The target is a GNAT family N-acetyltransferase from Clostridia, and the binder is a 71-residue miniprotein.

Target sequence: MKTKYEFRDILPEELDQVIQIEQICFPPNEACSAKSMRERVANAPETFMVAVDKETGKVAGFLNGVATDEAVFRDEFFTDSTLHNPEGKNVMLLGLDVLPEYRHQGLAREIMTQYVEREQKRGRECLYLTCLDNKVEMYKKMDYTDNGISGSAWGGEEWHDMSRKIR

Starting binder, the first template: MSLEELARRAYAAYAAKGLDAPVTFRREGNTIYMSVGDVEATYDLDDPEDREHFRQYAESLGMDFEELIAQ

A model of the two together, with the target as the first chain:
Amino acid sequence: MKTKYEFRDILPEELDQVIQIEQICFPPNEACSAKSMRERVANAPETFMVAVDKETGKVAGFLNGVATDEAVFRDEFFTDSTLHNPEGKNVMLLGLDVLPEYRHQGLAREIMTQYVEREQKRGRECLYLTCLDNKVEMYKKMDYTDNGISGSAWGGEEWHDMSRKIR
Amino acid sequence: MSLEELARRAYAAYAAKGLDAPVTFRREGNTIYMSVGDVEATYDLDDPEDREHFRQYAESLGMDFEELIAQ
């Protein structure tokens, strides 16, 4: 139920929160740098959805990405937000973050549901992401397909390419 | 090694990436309290997901996870 959270595009004043949340949600080798996060918020705010706790007014989680006509995830999407094309057919998802104390309530699934519904209305064809092996089953439950080992070497880790057709 | 050492390593890693925010860790029982800047979070070491996340976090900074939580 959406009455606990507001789902919307990030506001510029929320930048520090999402930078800090990213460092909590991902180990330092995986977490997006402050510089890259700043550039994403500046260049691609319309594909950066936050979940805001209505009681506290603070960001509880977020899902961000960049739109593109490309259909293969690559690591440059993490670091070069100028690749964002608002009219792109697809969205390359870069991070789904939920603060630990907000977990176990279905918030990650709800953020994804809200994000998918919005991008469907925008006419997007597919969502793409990469994830570690231990998250593959979670994304399958969100209707993603496991396309096998990604070419991504982000953070020195082995990633799975995941996709979800939403049109 | 200690949670203070973990915090020092995390701060250094964040500073190298352009983030100047305080980092703290504190443990009460099986709960780890973490803060980065003004954002606070908790890890429940009895929850497999939280435990695995904290393990990956600590080991990415060169800490020995089992030694760290043995205290």

The structures described here are computed models, and the direction of every change in binding was likewise predicted by computer, with no measurement to confirm it.

The first round combined Tyr14→Arg + Leu19→Ile + Ala21→Gln. In the template, Tyr14, on the binder's first helix, rested against the target's Gln23 and hydrogen-bonded to its backbone. Leu19, in the loop after that helix, lay against the target's Ile19 and Gln23, while Ala21 only grazed Gln20. Predicted affinity was essentially unchanged, so the template stayed as it was. Arg14 gained hydrogen bonds, reaching the backbones of Gln23 and Phe26 and the side chain of Gln23, and Ile19 and Gln21 both found surface to lie against. Elsewhere, though, the binder's Asp38 and His53 each lost a hydrogen bond to the target, which may have offset the gains.

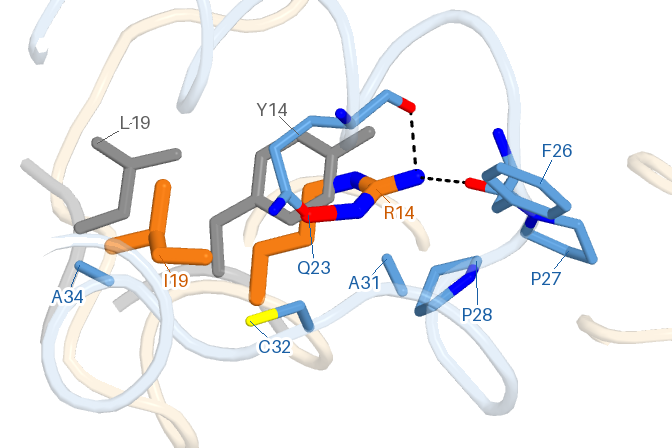
Tyr14→Arg and Leu19→Ile, with the old side chains in gray, the new ones in orange and target residues including Gln23, Phe26, Pro28 and Ala34 in blue. Each close-up shows one of several predicted models, with close polar atoms joined by dashes; some don't hold up in repeat predictions, and the text doesn't count them.

The next round tried Ala13→Pro + Ala41→Gly + Glu49→Pro. Ala13, on the first helix, made slight contact with the target's Pro28. Ala41, on the third strand, sat against Ile24 and Pro100, and Glu49, on the second helix, formed a salt bridge with Lys135. The triple variant was a poorer predicted binder, and the template was kept. The model could not place the new residues against the target with any certainty, so there are no new contacts to read. A plausible reason is that proline tends to disturb a helix, and two of these substitutions put one there.

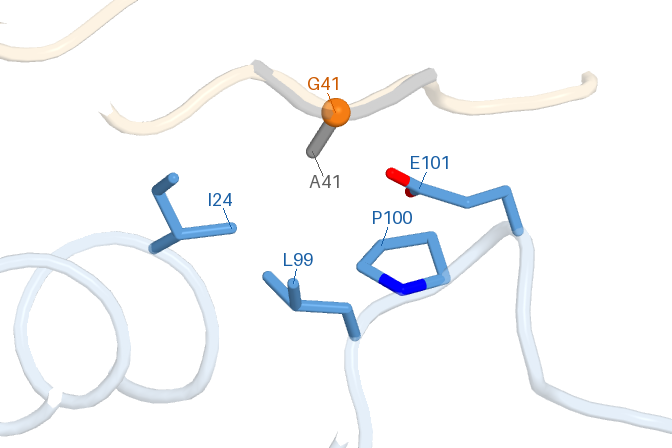
Ala41→Gly, laid onto the earlier design's pose, beside the target's Ile24, Leu99, Pro100 and Glu101.

Ala41 changed again in the following round: Ala21→Ser + Ala41→Tyr + Tyr43→Gln. Besides the contacts of Ala21 and Ala41 already described, this touched Tyr43, a strand residue that lay against the target's Pro100 and hydrogen-bonded to the backbone of Ile24. The model predicted weaker binding, and the template did not change. No trustworthy arrangement of the new side chains emerged. Tyrosine is far bulkier than alanine, so crowding at position 41 is one possible cause, but the three substitutions cannot be separated.

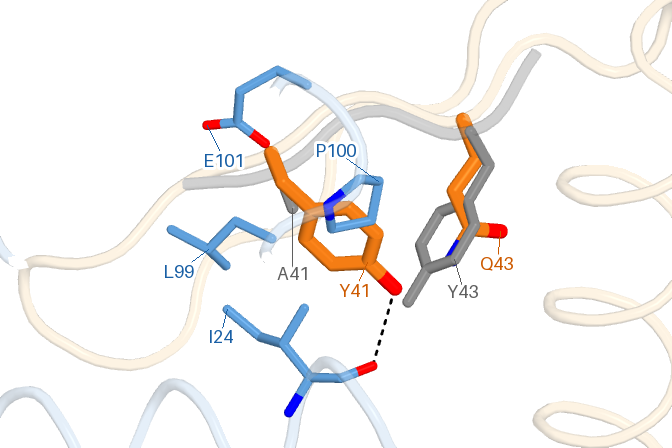
Ala41→Tyr and Tyr43→Gln, near the target's Ile24, Leu99, Pro100 and Glu101.

Ser2→Thr + Asp38→Lys came next. Ser2, near the start of the chain, had no lasting contact with the target. Asp38, in a loop between strands, hydrogen-bonded to the target's Gln20 through its own backbone. The pair was predicted to be neutral, leaving the template in place. Thr2 still had no lasting contact, and Lys38 kept the hydrogen bond to Gln20. That makes sense, since a bond made by the backbone need not depend on which side chain is attached.

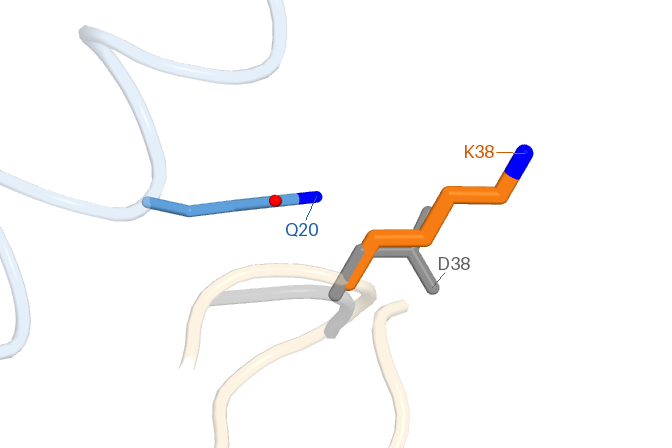
Asp38→Lys, next to the target's Gln20.

Another round paired Ala13→Met + Ala41→Met, replacing two small residues with long, flexible, nonpolar ones. Ala13 grazed the target's Pro28, and Ala41 sat against Ile24 and Pro100. The variant was less likely to bind, by the model, and the template stood. Neither methionine could be placed with confidence. Both are nonpolar, so lost greasiness is an unlikely culprit; their extra size is a more natural suspect.

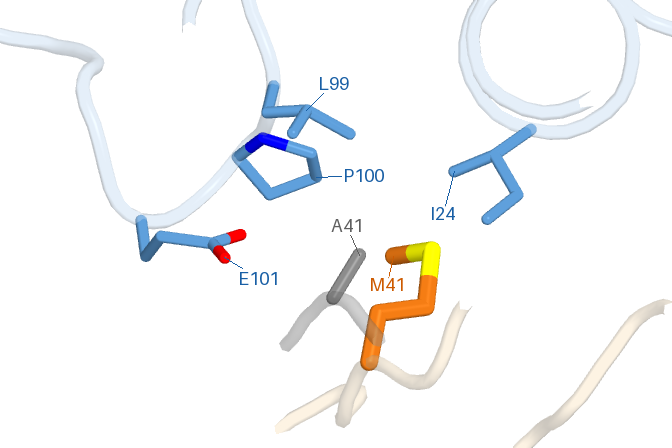
Ala41→Met, near the target's Ile24, Leu99, Pro100 and Glu101.

Three contact residues changed together in Tyr14→Ala + Lys17→Arg + Tyr57→Phe. Tyr14 had its contact and hydrogen bond at Gln23. Lys17, one helical turn further on, hydrogen-bonded to the backbones of the target's Pro28 and Ala31 and lay against Ser33. Tyr57, on the second helix, rested on Pro28. The predicted affinity held level, and the template was retained. Ala14 made only a light touch on Gln23. Arg17 kept its bond to the Ala31 backbone and its contact with Ser33, and the two chains' backbones now bonded at Ala34. Phe57 moved to Pro27. Arginine carries the same positive charge as lysine, which may be why it could stand in at position 17.

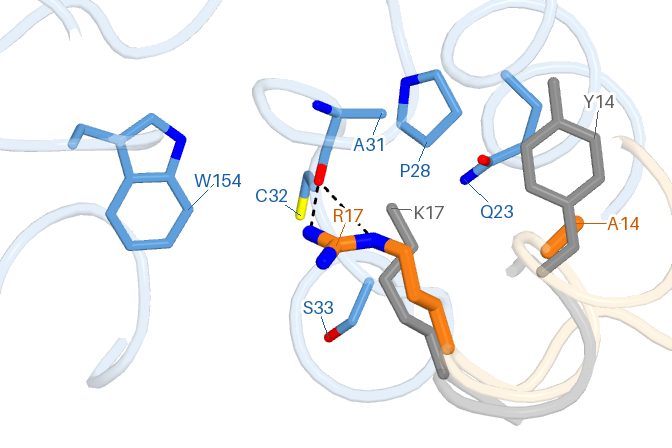
Lys17→Arg and Tyr14→Ala, with target residues including Gln23, Pro28, Ala31 and Ser33.

Tyr14→Leu + Ser60→Asp followed. Tyr14 was again the residue at Gln23, and Ser60, on the second helix, brushed the target's Pro27, Pro28 and Asn29. No real shift in binding was predicted, and the template carried on unaltered. Leu14 kept the contact with Gln23 but not the hydrogen bond. Asp60 lay more firmly against Pro27 and Asn29, yet it also came close to the target's Glu30 and Glu157. Like charges repel, which may have cancelled the benefit of the closer fit.

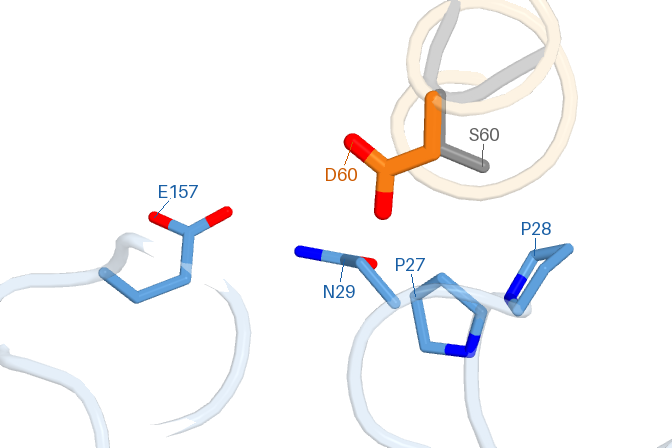
Ser60→Asp, with the target's Pro27, Pro28, Asn29 and Glu157.

The strands were the focus of Val36→Thr + Gly37→Gln + Ala41→Lys. Val36 lay against the target's Gln20 and Ile24, Gly37 lightly touched Gln20, and Ala41 sat on Ile24 and Pro100. This combination was predicted to destabilize the complex, so the template remained. The modelled interface was too uncertain to yield new contacts. Lysine puts a charge where a small nonpolar residue had faced nonpolar neighbours, a likely penalty, though the other two substitutions may have contributed.

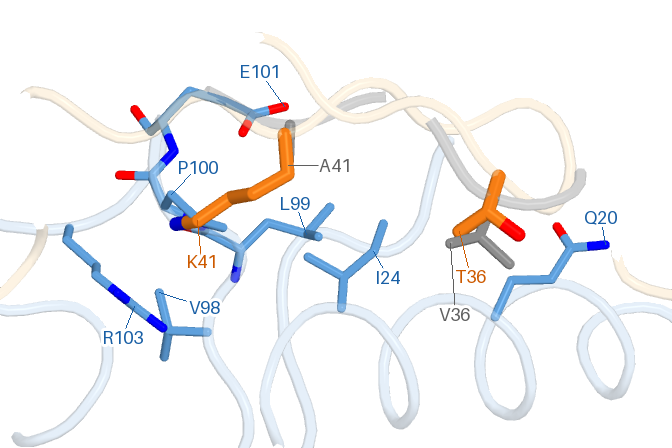
Ala41→Lys and Val36→Thr, laid onto the earlier design's pose, with target residues including Gln20, Ile24 and Pro100.

Ala13→Val + Met34→Lys was next. Ala13 was still the small residue grazing Pro28, while Met34, on the second strand, covered the target's Ile24. The double variant was a poorer predicted binder and was not carried forward. Again, neither new side chain had a reliable position. Trading methionine for a charged lysine beside an isoleucine is an unfavourable exchange on polarity grounds, although the valine at 13 may share the blame.

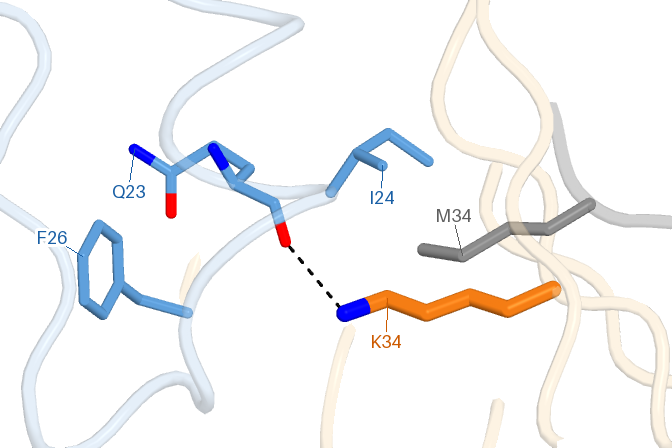
Met34→Lys, near the target's Gln23, Ile24 and Phe26.

Tyr14→Ala returned, this time with Gln56→Glu. Tyr14 contributed its contact and hydrogen bond at Gln23; Gln56, on the second helix, only skimmed the target's Pro27 and Asn134. Here predicted affinity increased by a large margin, and the double variant became the new template. The contacts do not explain why. Ala14 and Glu56 each made only light contact, and Asp50 lost its salt bridge with Arg103. On the other side of the ledger, Val36 gained contact with Gln23, and the backbone of Lys17 paired with that of Ala34. Since Tyr14→Ala had been part of a neutral combination before, the gain cannot be assigned to either substitution.

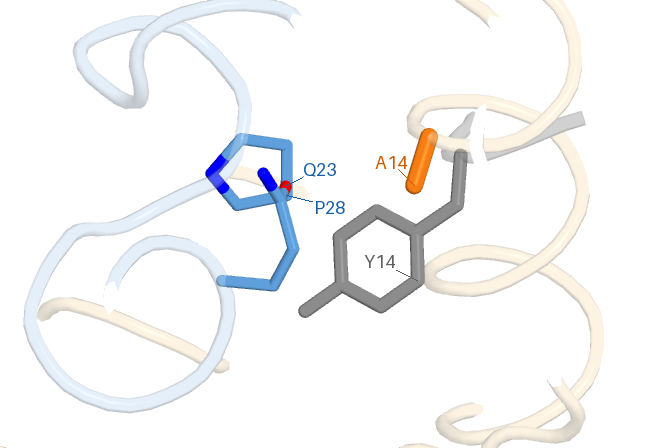
Tyr14→Ala, near the target's Gln23 and Pro28.

From this template, the following round made Ala14→Ser + Met34→Leu. Ala14 barely met Gln23, and Met34 still covered Ile24. The model put this variant far below the template, which was kept. Locally little looked wrong: Ser14 hydrogen-bonded to Gln23, and Leu34 stayed against Ile24. The losses lay elsewhere, as Val36 let go of Gln23, Tyr43 of Pro100 and Tyr57 of Pro28. Why such modest substitutions would cause this is not clear from the contacts.

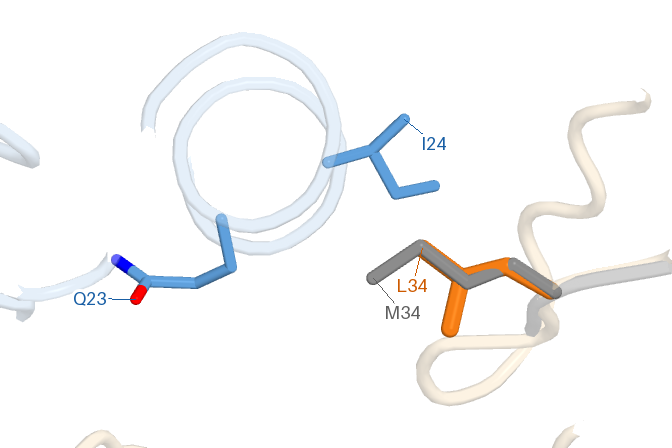
Met34→Leu, with the target's Gln23 and Ile24.

Gly37→Asn + Glu40→Ile + His53→Tyr then changed two lightly engaged residues and one central one. Gly37 touched Gln20 and Glu40 touched Glu101, both only slightly. His53, on the second helix, hydrogen-bonded to the backbone of the target's Ile24 and lay against Cys25. The variant was predicted to bind much more weakly, and the template was unchanged. No new contacts could be trusted. Tyrosine is larger than histidine and may not fit the same space, but with three substitutions together that remains a guess.

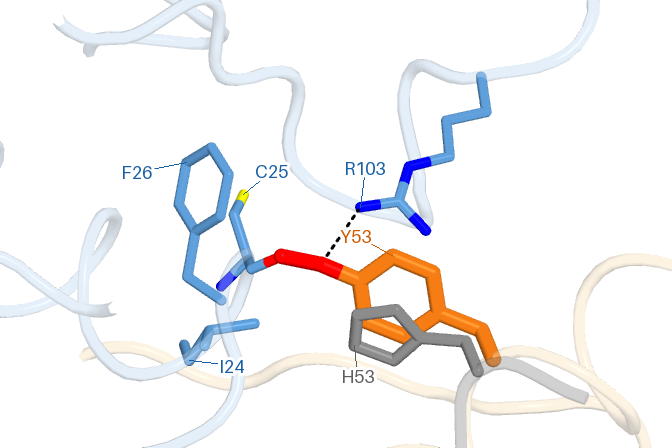
His53→Tyr, with the target's Ile24, Cys25, Phe26 and Arg103.

The next combination was Lys17→Arg + Asp38→Lys + Tyr43→Leu. Lys17 now bonded to the backbone of the target's Pro28, lay against Ser33 and paired backbone to backbone with Ala34. Asp38 held Gln20 through its backbone, and Tyr43 combined its contact on Pro100 with a hydrogen bond to the backbone of Ile24. The model strongly favored this variant, which became the new template. Arg17 and Lys38 preserved the contacts of the residues they replaced. Leu43 gave up the hydrogen bond but stayed on Pro100. Nearby, Glu49 formed a salt bridge with Arg103, and Asp47 hydrogen-bonded to His104. The attraction between opposite charges at Arg103 may have helped, but no single substitution can be credited.

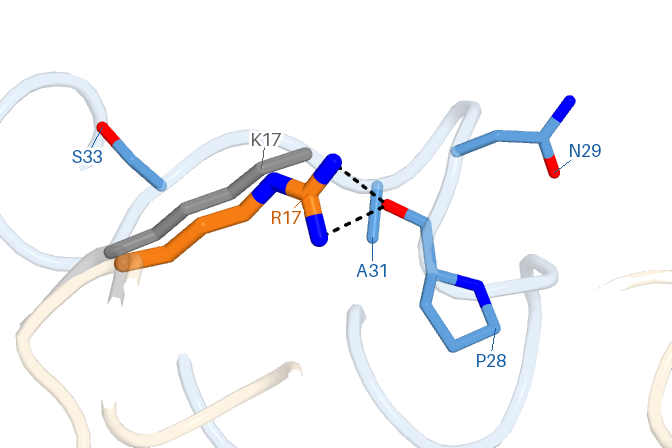
Lys17→Arg, near the target's Pro28, Asn29, Ala31 and Ser33.

Arg17→Glu + Ala41→Asp + Tyr57→Pro was tried on that template. Arg17 had the three contacts just described, Ala41 sat against Ile24 and Pro100, and Tyr57 lay across Pro27 and Pro28. The result was a steep predicted loss of affinity, and the template stayed. The new residues had no dependable placement. Reversing the charge at 17, placing a charge at 41 and putting proline in a helix are each plausible sources of harm, and the round does not tell them apart.

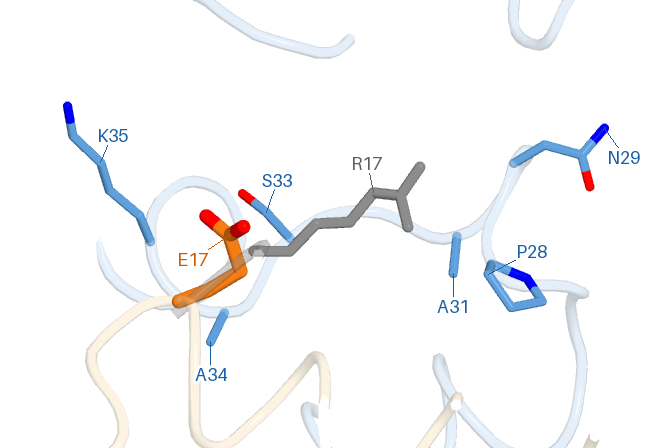
Arg17→Glu, with target residues including Pro28, Ala31, Ser33 and Lys35.

Ala13→Thr + Leu61→Tyr took on two residues that both lay against the target's Pro28, one from each helix. Together they were predicted to destabilize the complex, and the template was kept. Tyr61 still covered Pro28, but Thr13 only skimmed it. Arg17 shifted from Ser33 towards Pro28, Val36 lost Gln23, and Tyr57 lost Pro28. The bulkier side chains may have pushed their neighbours aside around this proline.

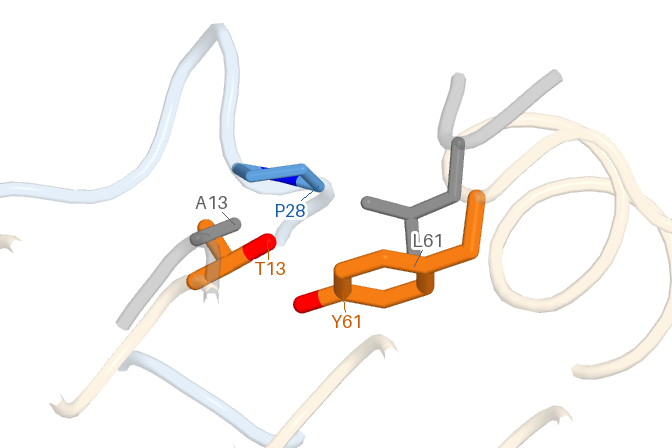
Leu61→Tyr and Ala13→Thr, on either side of the target's Pro28.

Arg17→Phe + Ser60→Thr came after that. Arg17 still held the Pro28 backbone, Ser33 and Ala34, and Ser60 skimmed Pro27, Pro28 and Asn29. This, too, was a poorer predicted binder, and the template was not replaced. Phe17 remained against Ser33, but the hydrogen bonds at Pro28 and Ala34 were gone. Thr60 settled more closely on Pro27 and Asn29, which evidently did not compensate. Phenylalanine's side chain cannot form the hydrogen bond that arginine's did, which probably accounts for part of the loss.

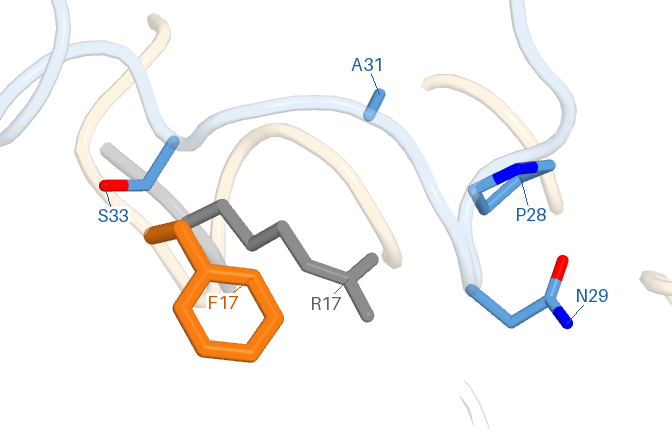
Arg17→Phe, near the target's Pro28, Asn29, Ala31 and Ser33.

That was the last round, and the best design overall is the template set by Lys17→Arg + Asp38→Lys + Tyr43→Leu, built on the earlier Tyr14→Ala + Gln56→Glu. It is predicted to bind far better than the starting design.

Final binder: MSLEELARRAYAAAAARGLDAPVTFRREGNTIYMSVGKVEATLDLDDPEDREHFREYAESLGMDFEELIAQ

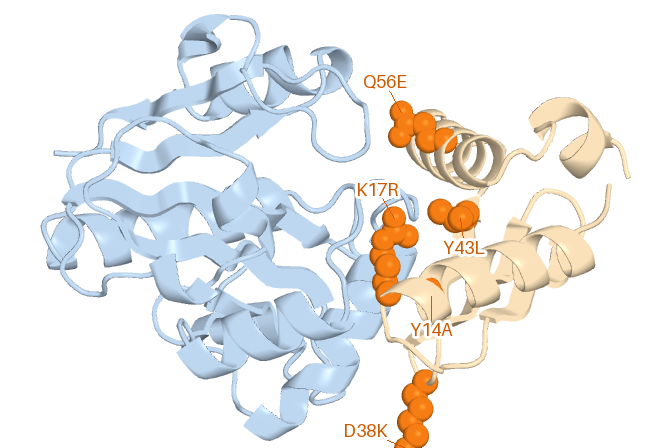
The whole final complex, with the target in pale blue, the binder in pale orange and the side chains that differ from the start shown as orange spheres.

What does this target want from a binder? The predictions favor a nonpolar core on the strands: Met34, Val36, Val39, Ala41 and Leu43, set against the target's Gln20, Ile24, Leu99 and Pro100. Position 41 seems to need something small. Glycine, tyrosine, methionine, lysine and aspartate all appeared there in losing combinations, though never alone. Ala13, facing Pro28, shows the same pattern with proline, methionine, valine and threonine.

Position 17 favors a long, positively charged side chain that can hydrogen-bond to the target's backbone near Pro28. Lysine and arginine both served, while glutamate and phenylalanine came with losses. On the second helix, acidic residues at 49 and 50 suit the target's Arg103, Asp47 can reach His104, and His53 is best left in place. Tyr57 and Leu61 cover the prolines at 27 and 28.

Some positions are more forgiving. Position 14 accepted arginine, leucine and alanine without a predicted penalty, and position 38 can carry lysine because its backbone makes the contact. The things to avoid are charge on the nonpolar strand surface, extra bulk at 13 and 41, and proline within the helices. Most of these substitutions were tested in company, so each lesson is a lead to test singly, not a settled rule.